# Shaping a minibinder for bacterial cytidine deaminase

The target is a bacterial cytidine deaminase: MEKLTEKEEKELTAAAAKVREKAHAPYSEFQVGAALLCKSGKVFTGCNVENASYGLCICAERGAVMAAVAAGERQFKGIVVITDAQPAASPCGACRQFLVEFNPEMQVVSTNLQGERRSWSAAELLPGYFSFGENDDTEPDDETDPGDKRWGV

The starting design is an 83-residue minibinder: GRRLVRTLVLLYPPHSLEPLMLGKVEVPEDASPEEIKRAAAEKFGVRLSPDARVVPAPERSHDQSAAASSFAHAGFRLVVIEQ

A model of the two together, with the target as the first chain:
């Protein structure tokens, strides 16, 4: 598991807290901020954006990932998520799958305004995450052509 | 008394395939459907049919939108009003 240093986590927490204030959450009044550290050292932030159409709401974590990808970053080290929930909220299932797509070993830190802290790797948050072959280190038991089984489609 | 919980109220308008977010109310954990409808109508200024049903948001996996999971993890109770 990758680990944020104390300095990195402190800086991400401050960035997440700041962007949380910009959330568009008129329906729930629940504001979430996220700050994502790339292995390059760059930081990207996101906040939740609600919509009157419930299924169109976008979480803060996904906003931070989208900003990073739009800037050309694909290598993530860790993310801090801050809310006012007590106990500190964990990322939703969609956000867990979003994060694990890029780095199952990245650190995920959830905190709240009261300083409560929880931490996992992305993989720990989503046991058995979707992967099209990365979780199968053994070669297929294919006596004909091992390359044509599940990757030839 | 009764413990108040943050309750996010969704509304299915007639003939709609997508629910709308009305917003948050704070009502007792054991609030009746009528208590929930009254709180929503009062806070959001909406007219609800007397026959409108209040149902809990689906807990089953096939209705696990990203938004629903986020609010549940934040400790919101989700309810749906079907008109």
């Amino acid at each position: 598991m990758e680990k944020l240093t104390e300095k990195e986590e402190k800086e991400l927490t401050a960035a997440a807290a700041k962007v949380r204030e910009k959330a568009h959450a008129p329906y729930s009044e629940f504001q979430v901020g996220a700050a994502l550290l790339c292995k390059s050292g760059k930081v990207f932030t996101g906040c939740n954006v609600e919509n009157a159409s419930y299924g169109l709401c976008i979480c803060a974590e996904r906003g931070a990932v989208m900003a990073a990808v739009a800037a050309g970053e694909r290598q993530f080290k860790g993310i801090v998520v801050i809310t006012d929930a007590q106990p500190a909220a964990s990322p939703c299932g969609a956000c867990r799958q979003f994060l694990v797509e890029f780095n199952p070993e990245m650190q995920v830190v959830s905190t709240n305004l009261q300083g409560e802290r929880r931490s996992w790797s992305a993989a720990e948050l989503l046991p058995g995450y979707f992967s099209f072959g990365e979780n199968d280190d053994t070669e297929p038991d294919d006596e004909t052509d091992p390359g044509d089984k599940r990757w030839g489609v | 008394g009764r413990r108040l919980v943050r309750t996010l109220v969704l509304l299915y308008p007639p003939h709609s395939l997508e629910p709308l977010m009305l917003g948050k109310v704070e009502v007792p954990e054991d609030a009746s459907p009528e208590e929930i409808k009254r709180a929503a109508a009062e806070k959001f200024g909406v007219r609800l049919s007397p026959d409108a049903r209040v149902v809990p948001a689906p807990e089953r996996s096939h209705d696990q939108s990203a938004a629903a999971s986020s609010f549940a993890h934040a400790g919101f109770r989700l309810v749906v009003i079907e008109q």

The site on the target includes a loop from Tyr27 to Phe30, a stretch from Glu50 to Cys59 that holds Tyr54, and a segment from Ser90 to Arg96 where a loop enters a helix. The binder faces it mainly with its strands and second helix. Every structure and change in binding described here is a computer's prediction, and none has been observed. Each trial makes one substitution in the template, the best design so far, and is judged against it.

## The second strand

Leu22, on the binder's second strand, only grazes the target's Tyr27. Does predicted binding rise with histidine in its place? No, it falls sharply, and the model can no longer place the binder with confidence. So faint a contact cannot explain that. Perhaps the leucine supports the strand in a way that a polar ring cannot.

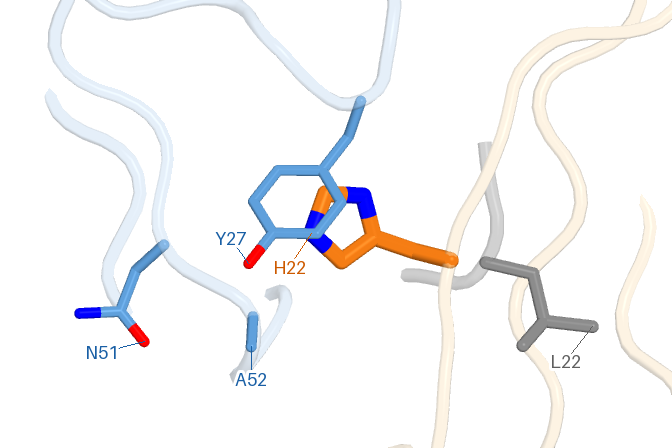
Histidine in place of Leu22, laid onto the earlier design's pose near Tyr27, Asn51 and Ala52, with the old side chain gray, the new one orange and the target's residues blue. In every panel, a dashed line is a polar contact in that particular model; a bond that most other predictions lack is treated as absent in the text.

## The second helix

Ala74, in the binder's second helix, rests against the target's Phe30. What does lysine in its place do to the predicted affinity? Nothing meaningful. Lysine rests on the same ring, while the binder's Phe71 picks up the target's Cys57 and its Ala68 stops packing against the target's Tyr54. There seems to be room for a long side chain, but no reward in this template.

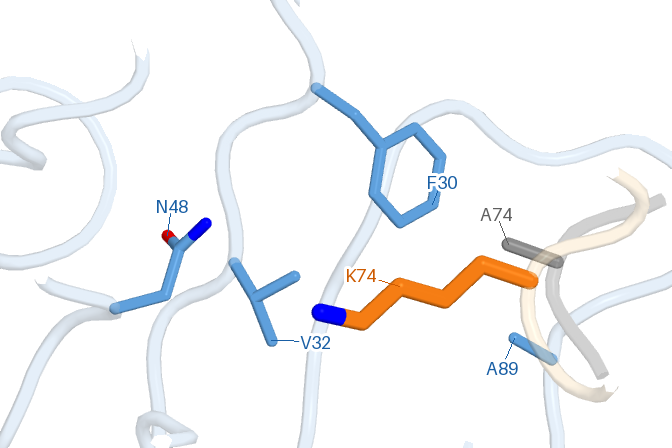
Lysine in place of Ala74, with the target's Phe30, Val32, Asn48 and Ala89.

Earlier in that helix, Ser65 just brushes the target's Tyr54. Could you say whether histidine in place of Ser65 improves affinity? No, the computed affinity is steady. Histidine finds no lasting partner, and the binder's Met21 loses touch with the target's Glu50. The larger side chain apparently adds nothing to the interface.

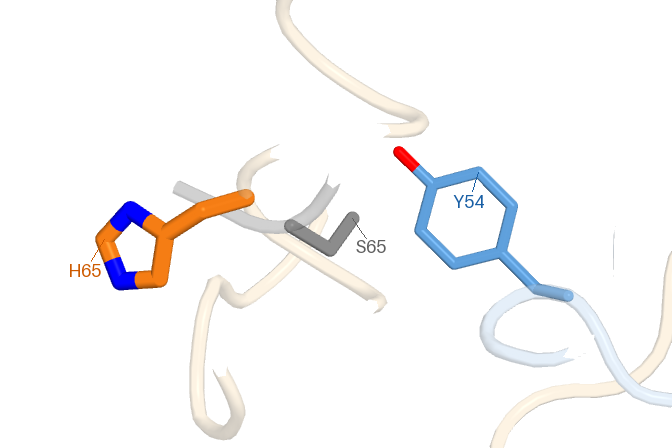
Histidine in place of Ser65, with the target's Tyr54.

Next door, Ala66 lies at the fringe of the target's Arg62, Cys92 and Ala94. With methionine in its place, does the binder gain or lose affinity? Neither, by the prediction. Methionine reaches the target's Gly93 and Ala94, but the binder's Met21 and Ala68 give up their packing on the target's Glu50 and Tyr54, respectively. The added contact may simply be worth little.

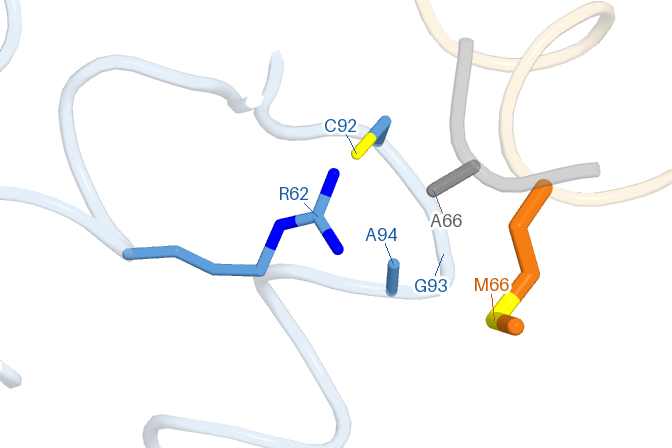
Methionine in place of Ala66, with the target's Arg62, Cys92, Gly93 and Ala94.

Return to Ser65 and its faint touch on the target's Tyr54. Does binding rise with arginine in its place? Yes, predicted binding rises greatly, and this variant becomes the template. Yet Arg65 holds no steady contact with the target, and the visible changes are around the second strand. The binder's Leu20 settles against the target's Ala52 and Ser53. Its Met21 gains packing on Ala52 while leaving Glu50 and Cys57, and its Pro19 loses a backbone hydrogen bond to Tyr54.

Arginine may act indirectly, by changing how the binder sits, or through its charge, since the target is acidic overall. The contacts do not settle why it helps where histidine does not.

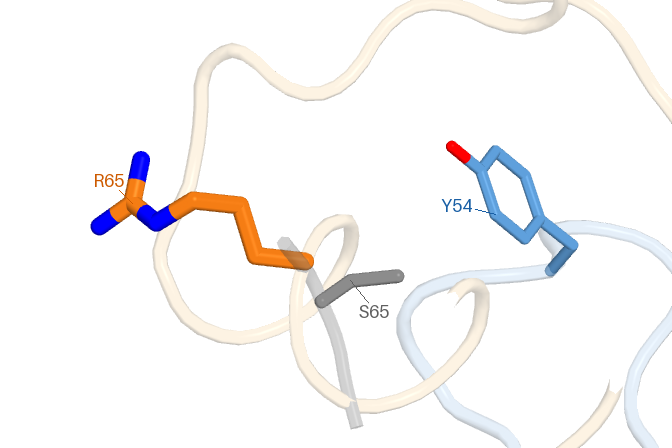
Arginine in place of Ser65, with the target's Tyr54.

One turn along the helix, Ser69 makes a hydrogen bond to the backbone of the target's Gly93. What does aspartate in its place do to affinity? It raises the predicted affinity, and Asp69 joins Arg65 in the template. The hydrogen bond has the same partner as before. Gly93 sits at the start of a helix, where backbone NH groups are often left unpaired, and a charged carboxylate probably suits such a spot better than a neutral hydroxyl.

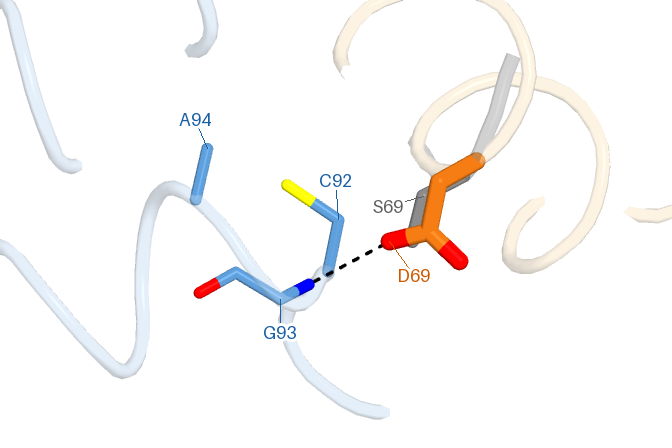
Aspartate in place of Ser69, with the target's Cys92, Gly93 and Ala94.

In this template, Ala66 only skims the target's Ala94. Would you expect methionine in place of Ala66 to improve affinity now? No, the modelled affinity stays level. Methionine leans on Ala94, and the binder's His73 adds a contact with the target's Ser90. Covering a little more of this edge seems to count for little.

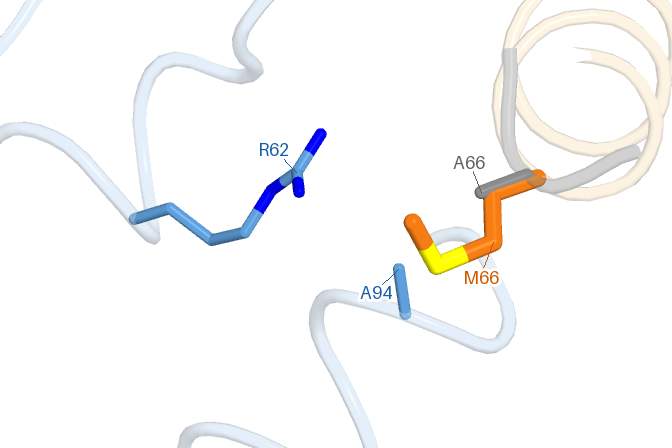
Methionine in place of Ala66, with the target's Arg62 and Ala94.

## The strands

The binder's Leu20 lies against the target's Ala52 and Ser53. Does a variant with methionine in its place gain or lose affinity? Neither; the predicted affinity is unchanged. Methionine covers the same two residues. Both side chains are nonpolar and similar in size, and this patch appears indifferent to whether the chain is branched.

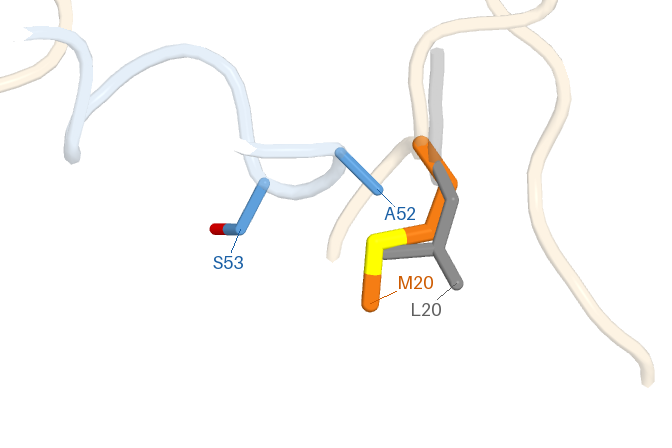
Methionine in place of Leu20, with the target's Ala52 and Ser53.

On the fourth strand, Leu78 is one of several binder residues gathered around the target's Tyr54. Does binding rise with phenylalanine in its place? No, predicted binding falls steeply, and no reliable bound arrangement emerges. Pairing two aromatic rings can be favorable, but it needs space. A plausible reading is that leucine already fills the room beside Tyr54, and a bigger, stiffer side chain crowds either the tyrosine or the binder's own core.

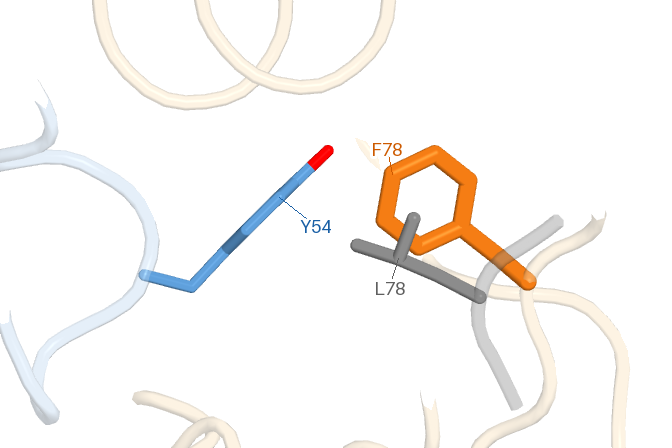
Phenylalanine in place of Leu78, with the target's Tyr54.

Lys24, on the second strand, makes a backbone-to-backbone hydrogen bond with the target's Tyr27, lies against Ser28 and forms a salt bridge with Glu29. What does arginine in its place do to affinity? Very little, in the model. Arginine keeps the backbone bond and the Ser28 packing. It lacks the salt bridge but adds a hydrogen bond to the backbone of Ser28, so one polar interaction may be standing in for another.

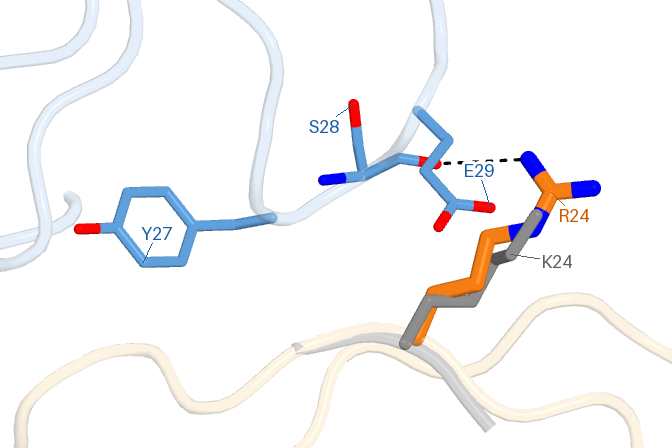
Arginine in place of Lys24, with the target's Tyr27, Ser28 and Glu29.

Stay with Lys24 and its ties to the target's Tyr27, Ser28 and Glu29. Can you tell whether glutamate in its place improves affinity? No, the predicted affinity drops. Only the backbone bond to Tyr27 survives. Arginine manages without the salt bridge, so the likely trouble is that glutamate offers nothing in exchange and brings a negative charge near Glu29.

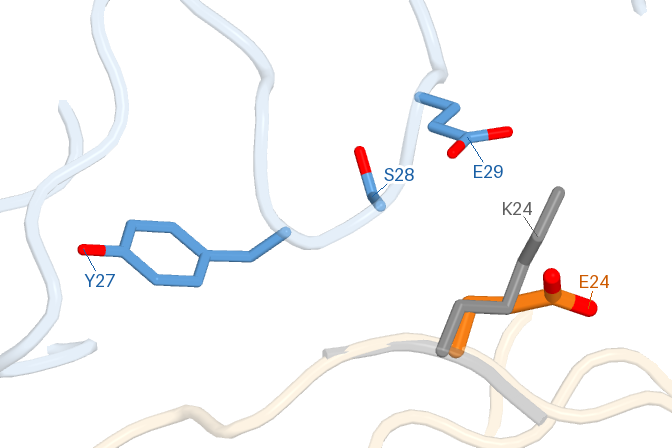
Glutamate in place of Lys24, with the target's Tyr27, Ser28 and Glu29.

## The second helix and the loop beyond it

Ala74 still rests on the target's Phe30, in a template that now carries Arg65 and Asp69. With lysine in place of Ala74, does the binder gain or lose affinity? It gains predicted affinity, and Lys74 is carried forward. Phe30 remains the only partner, so the contacts do not explain why a substitution that is neutral in the starting design helps here. The binder may now sit so that lysine's hydrocarbon stem lies better along the ring. A substitution's value can depend on the rest of the sequence.

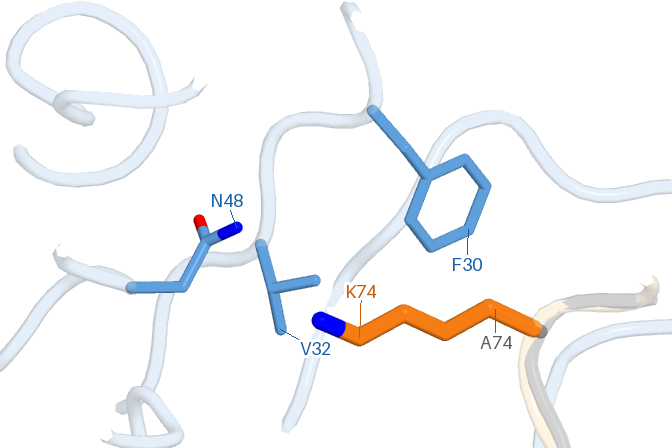
Lysine in place of Ala74, with the target's Phe30, Val32 and Asn48.

Beside it, the binder's His73 fits against the target's Ser90, Pro91 and Cys92. Does binding rise with phenylalanine in its place? No, the computed binding falls. The new ring keeps Cys92 and reaches Arg96 but leaves Ser90 and Pro91, while the binder's Pro58 comes against the target's Tyr54. Histidine's smaller, polar ring probably suits the exposed backbone of this loop better.

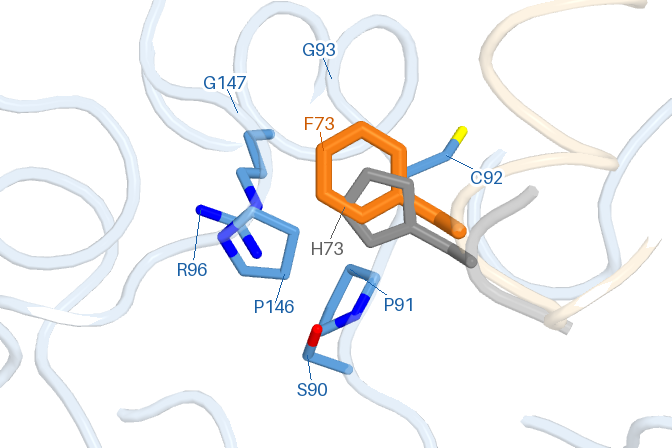
Phenylalanine in place of His73, with target residues including Ser90, Pro91, Cys92 and Arg96.

In the loop after the helix, Phe76 spans the target's Ser28 and Phe30. What does leucine in its place do to affinity? It lowers the predicted affinity. Leucine holds Ser28 but loses Phe30, and a new contact between the binder's Phe71 and Ser28 does not make up for it. The position seems to need an aromatic ring's reach and flat face to engage Phe30.

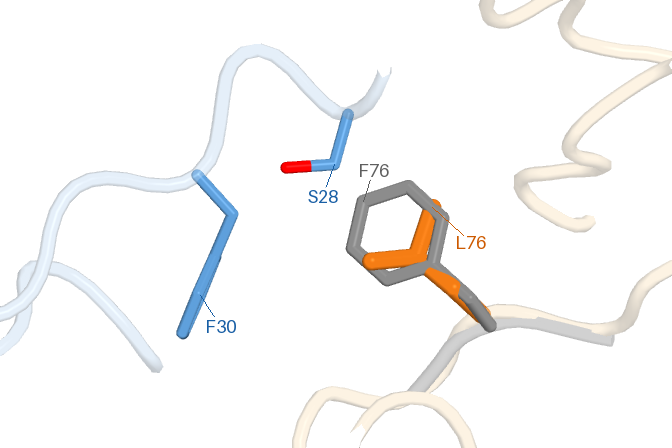
Leucine in place of Phe76, with the target's Ser28 and Phe30.

With Lys74 in the template, Ala66 still makes only glancing contact with the target's Ala94. Might methionine in its place improve affinity in this setting? No, the predicted affinity holds steady. Methionine again meets Ala94, and a salt bridge appears between the binder's Lys43 and the target's Glu29. The same result in three templates suggests that extra bulk here is tolerated but unrewarded.

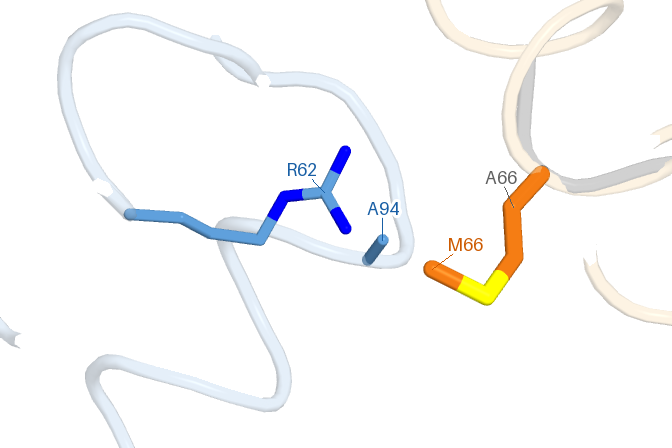
Methionine in place of Ala66 in the template carrying Lys74, with the target's Arg62 and Ala94.

## Hydrogen bonds to the target's backbone

The binder's Met21 nestles among the target's Tyr27, Ala52 and Tyr54, and its backbone bonds to that of Ala52. Does a variant with phenylalanine in its place gain or lose affinity? It is predicted to lose affinity. All three partners and the hydrogen bond remain, so the contacts give no reason. Perhaps flexible methionine adapts to the space by the two tyrosines better than a rigid ring can.

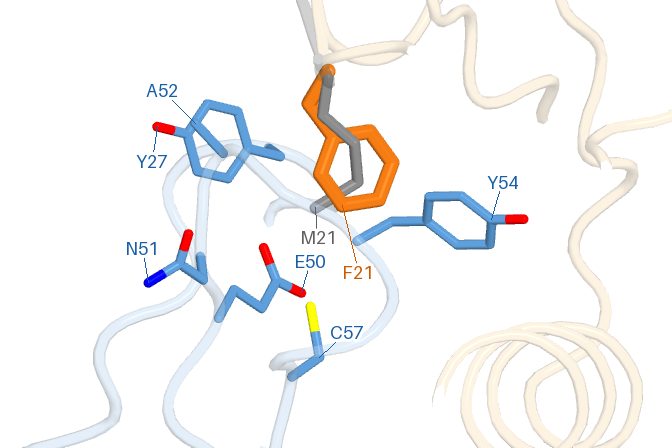
Phenylalanine in place of Met21, with target residues including Tyr27, Ala52 and Tyr54.

Asp69 holds its hydrogen bond to the backbone of the target's Gly93. Does binding rise with proline in its place? No, predicted binding falls a long way. Proline loses Gly93, lies instead against the target's Cys57 and Cys59, and makes a backbone hydrogen bond to Tyr54. The rest of the interface shifts too. The binder's Leu20 leaves Ala52 and Ser53, Met21 trades its Ala52 packing for Cys57, Pro19 regains its bond to Tyr54, and Ala67 bonds through its backbone to the target's Arg62.

Proline's side chain cannot accept a hydrogen bond, and it tends to disrupt helices. Both probably matter, and the new contacts do not compensate.

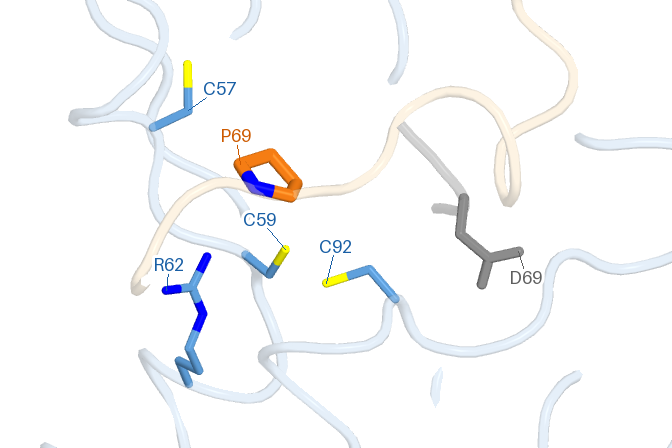
Proline in place of Asp69, with the old binder laid onto the new pose beside the target's Cys57, Cys59, Arg62 and Cys92.

Lys24 keeps its backbone bond to the target's Tyr27, and both packs against Glu29 and pairs with its charge. What does histidine in its place do to affinity? Nothing of note is predicted. Histidine retains the backbone bond and the packing, and replaces the salt bridge with hydrogen bonds to the backbone of Tyr27 and Ser28. Taken with arginine and glutamate, this suggests that the position needs a hydrogen-bond donor more than a positive charge.

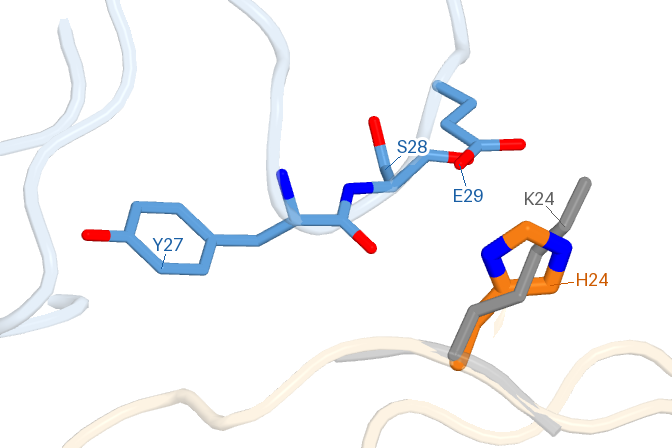
Histidine in place of Lys24, with the target's Tyr27, Ser28 and Glu29.

Consider Asp69 again, bonded to the backbone of the target's Gly93. Would you say that serine in its place, as in the starting design, improves affinity? No, the predicted affinity drops. Serine now makes only faint contact with Cys92 and Gly93, and the hydrogen bond is gone. Aspartate thus outdoes serine in two settings, which supports the idea that a carboxylate holds this spot more securely.

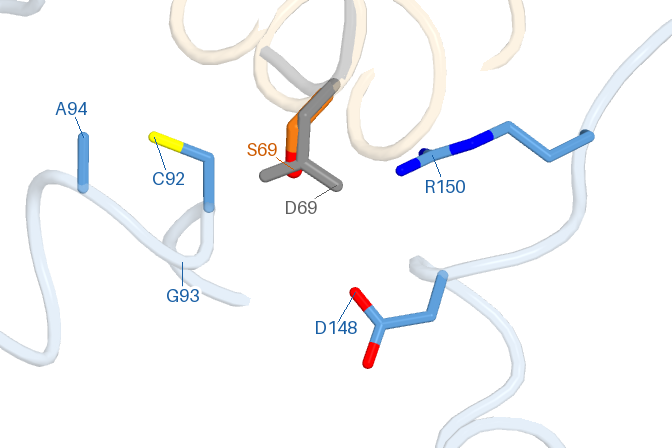
Serine in place of Asp69, with target residues including Cys92, Gly93 and Ala94.

## The whole interface

The best design carries arginine in place of Ser65, aspartate in place of Ser69 and lysine in place of Ala74. It is predicted to bind far better than the starting design, and its interface is modelled with confidence.

Its sequence is: GRRLVRTLVLLYPPHSLEPLMLGKVEVPEDASPEEIKRAAAEKFGVRLSPDARVVPAPERSHDQRAAADSFAHKGFRLVVIEQ

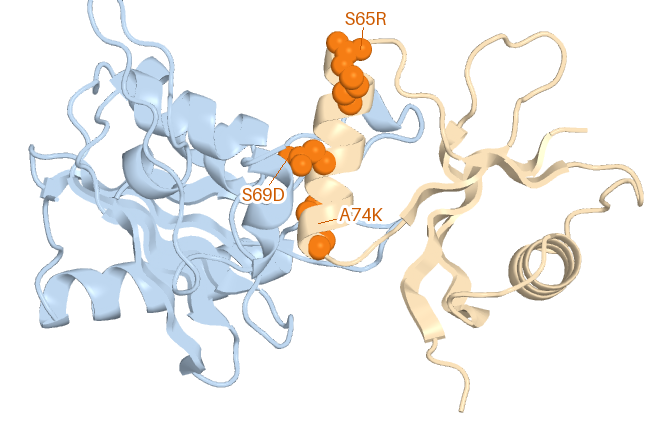
The whole final complex, with the target pale blue, the binder pale orange and the side chains that differ from the start as orange spheres.

The predictions favor a close, largely nonpolar fit around the target's Tyr54, to which the binder's Leu10, Met21, Gln64, Ala67 and Leu78 contribute. They prefer methionine at 21 and leucine at 78 to phenylalanine. The target's Phe30, by contrast, is best met by an aromatic ring at binder position 76, with lysine at 74 once Arg65 and Asp69 are present. Arginine at 65 brings the largest predicted gain, though without a steady contact of its own.

Among polar contacts, the predictions favor aspartate at 69 for the target's Gly93 backbone and histidine at 73 against its Ser90 to Cys92. The binder's second strand bonds backbone to backbone with the target's Ala52 and Tyr27, and position 24 does equally well with lysine, arginine or histidine. Methionine is tolerated at 20 and 66 but adds nothing. The predictions argue against glutamate at 24, serine at 69, leucine at 76 and phenylalanine at 21 or 73, and most strongly against histidine at 22, proline at 69 and phenylalanine at 78.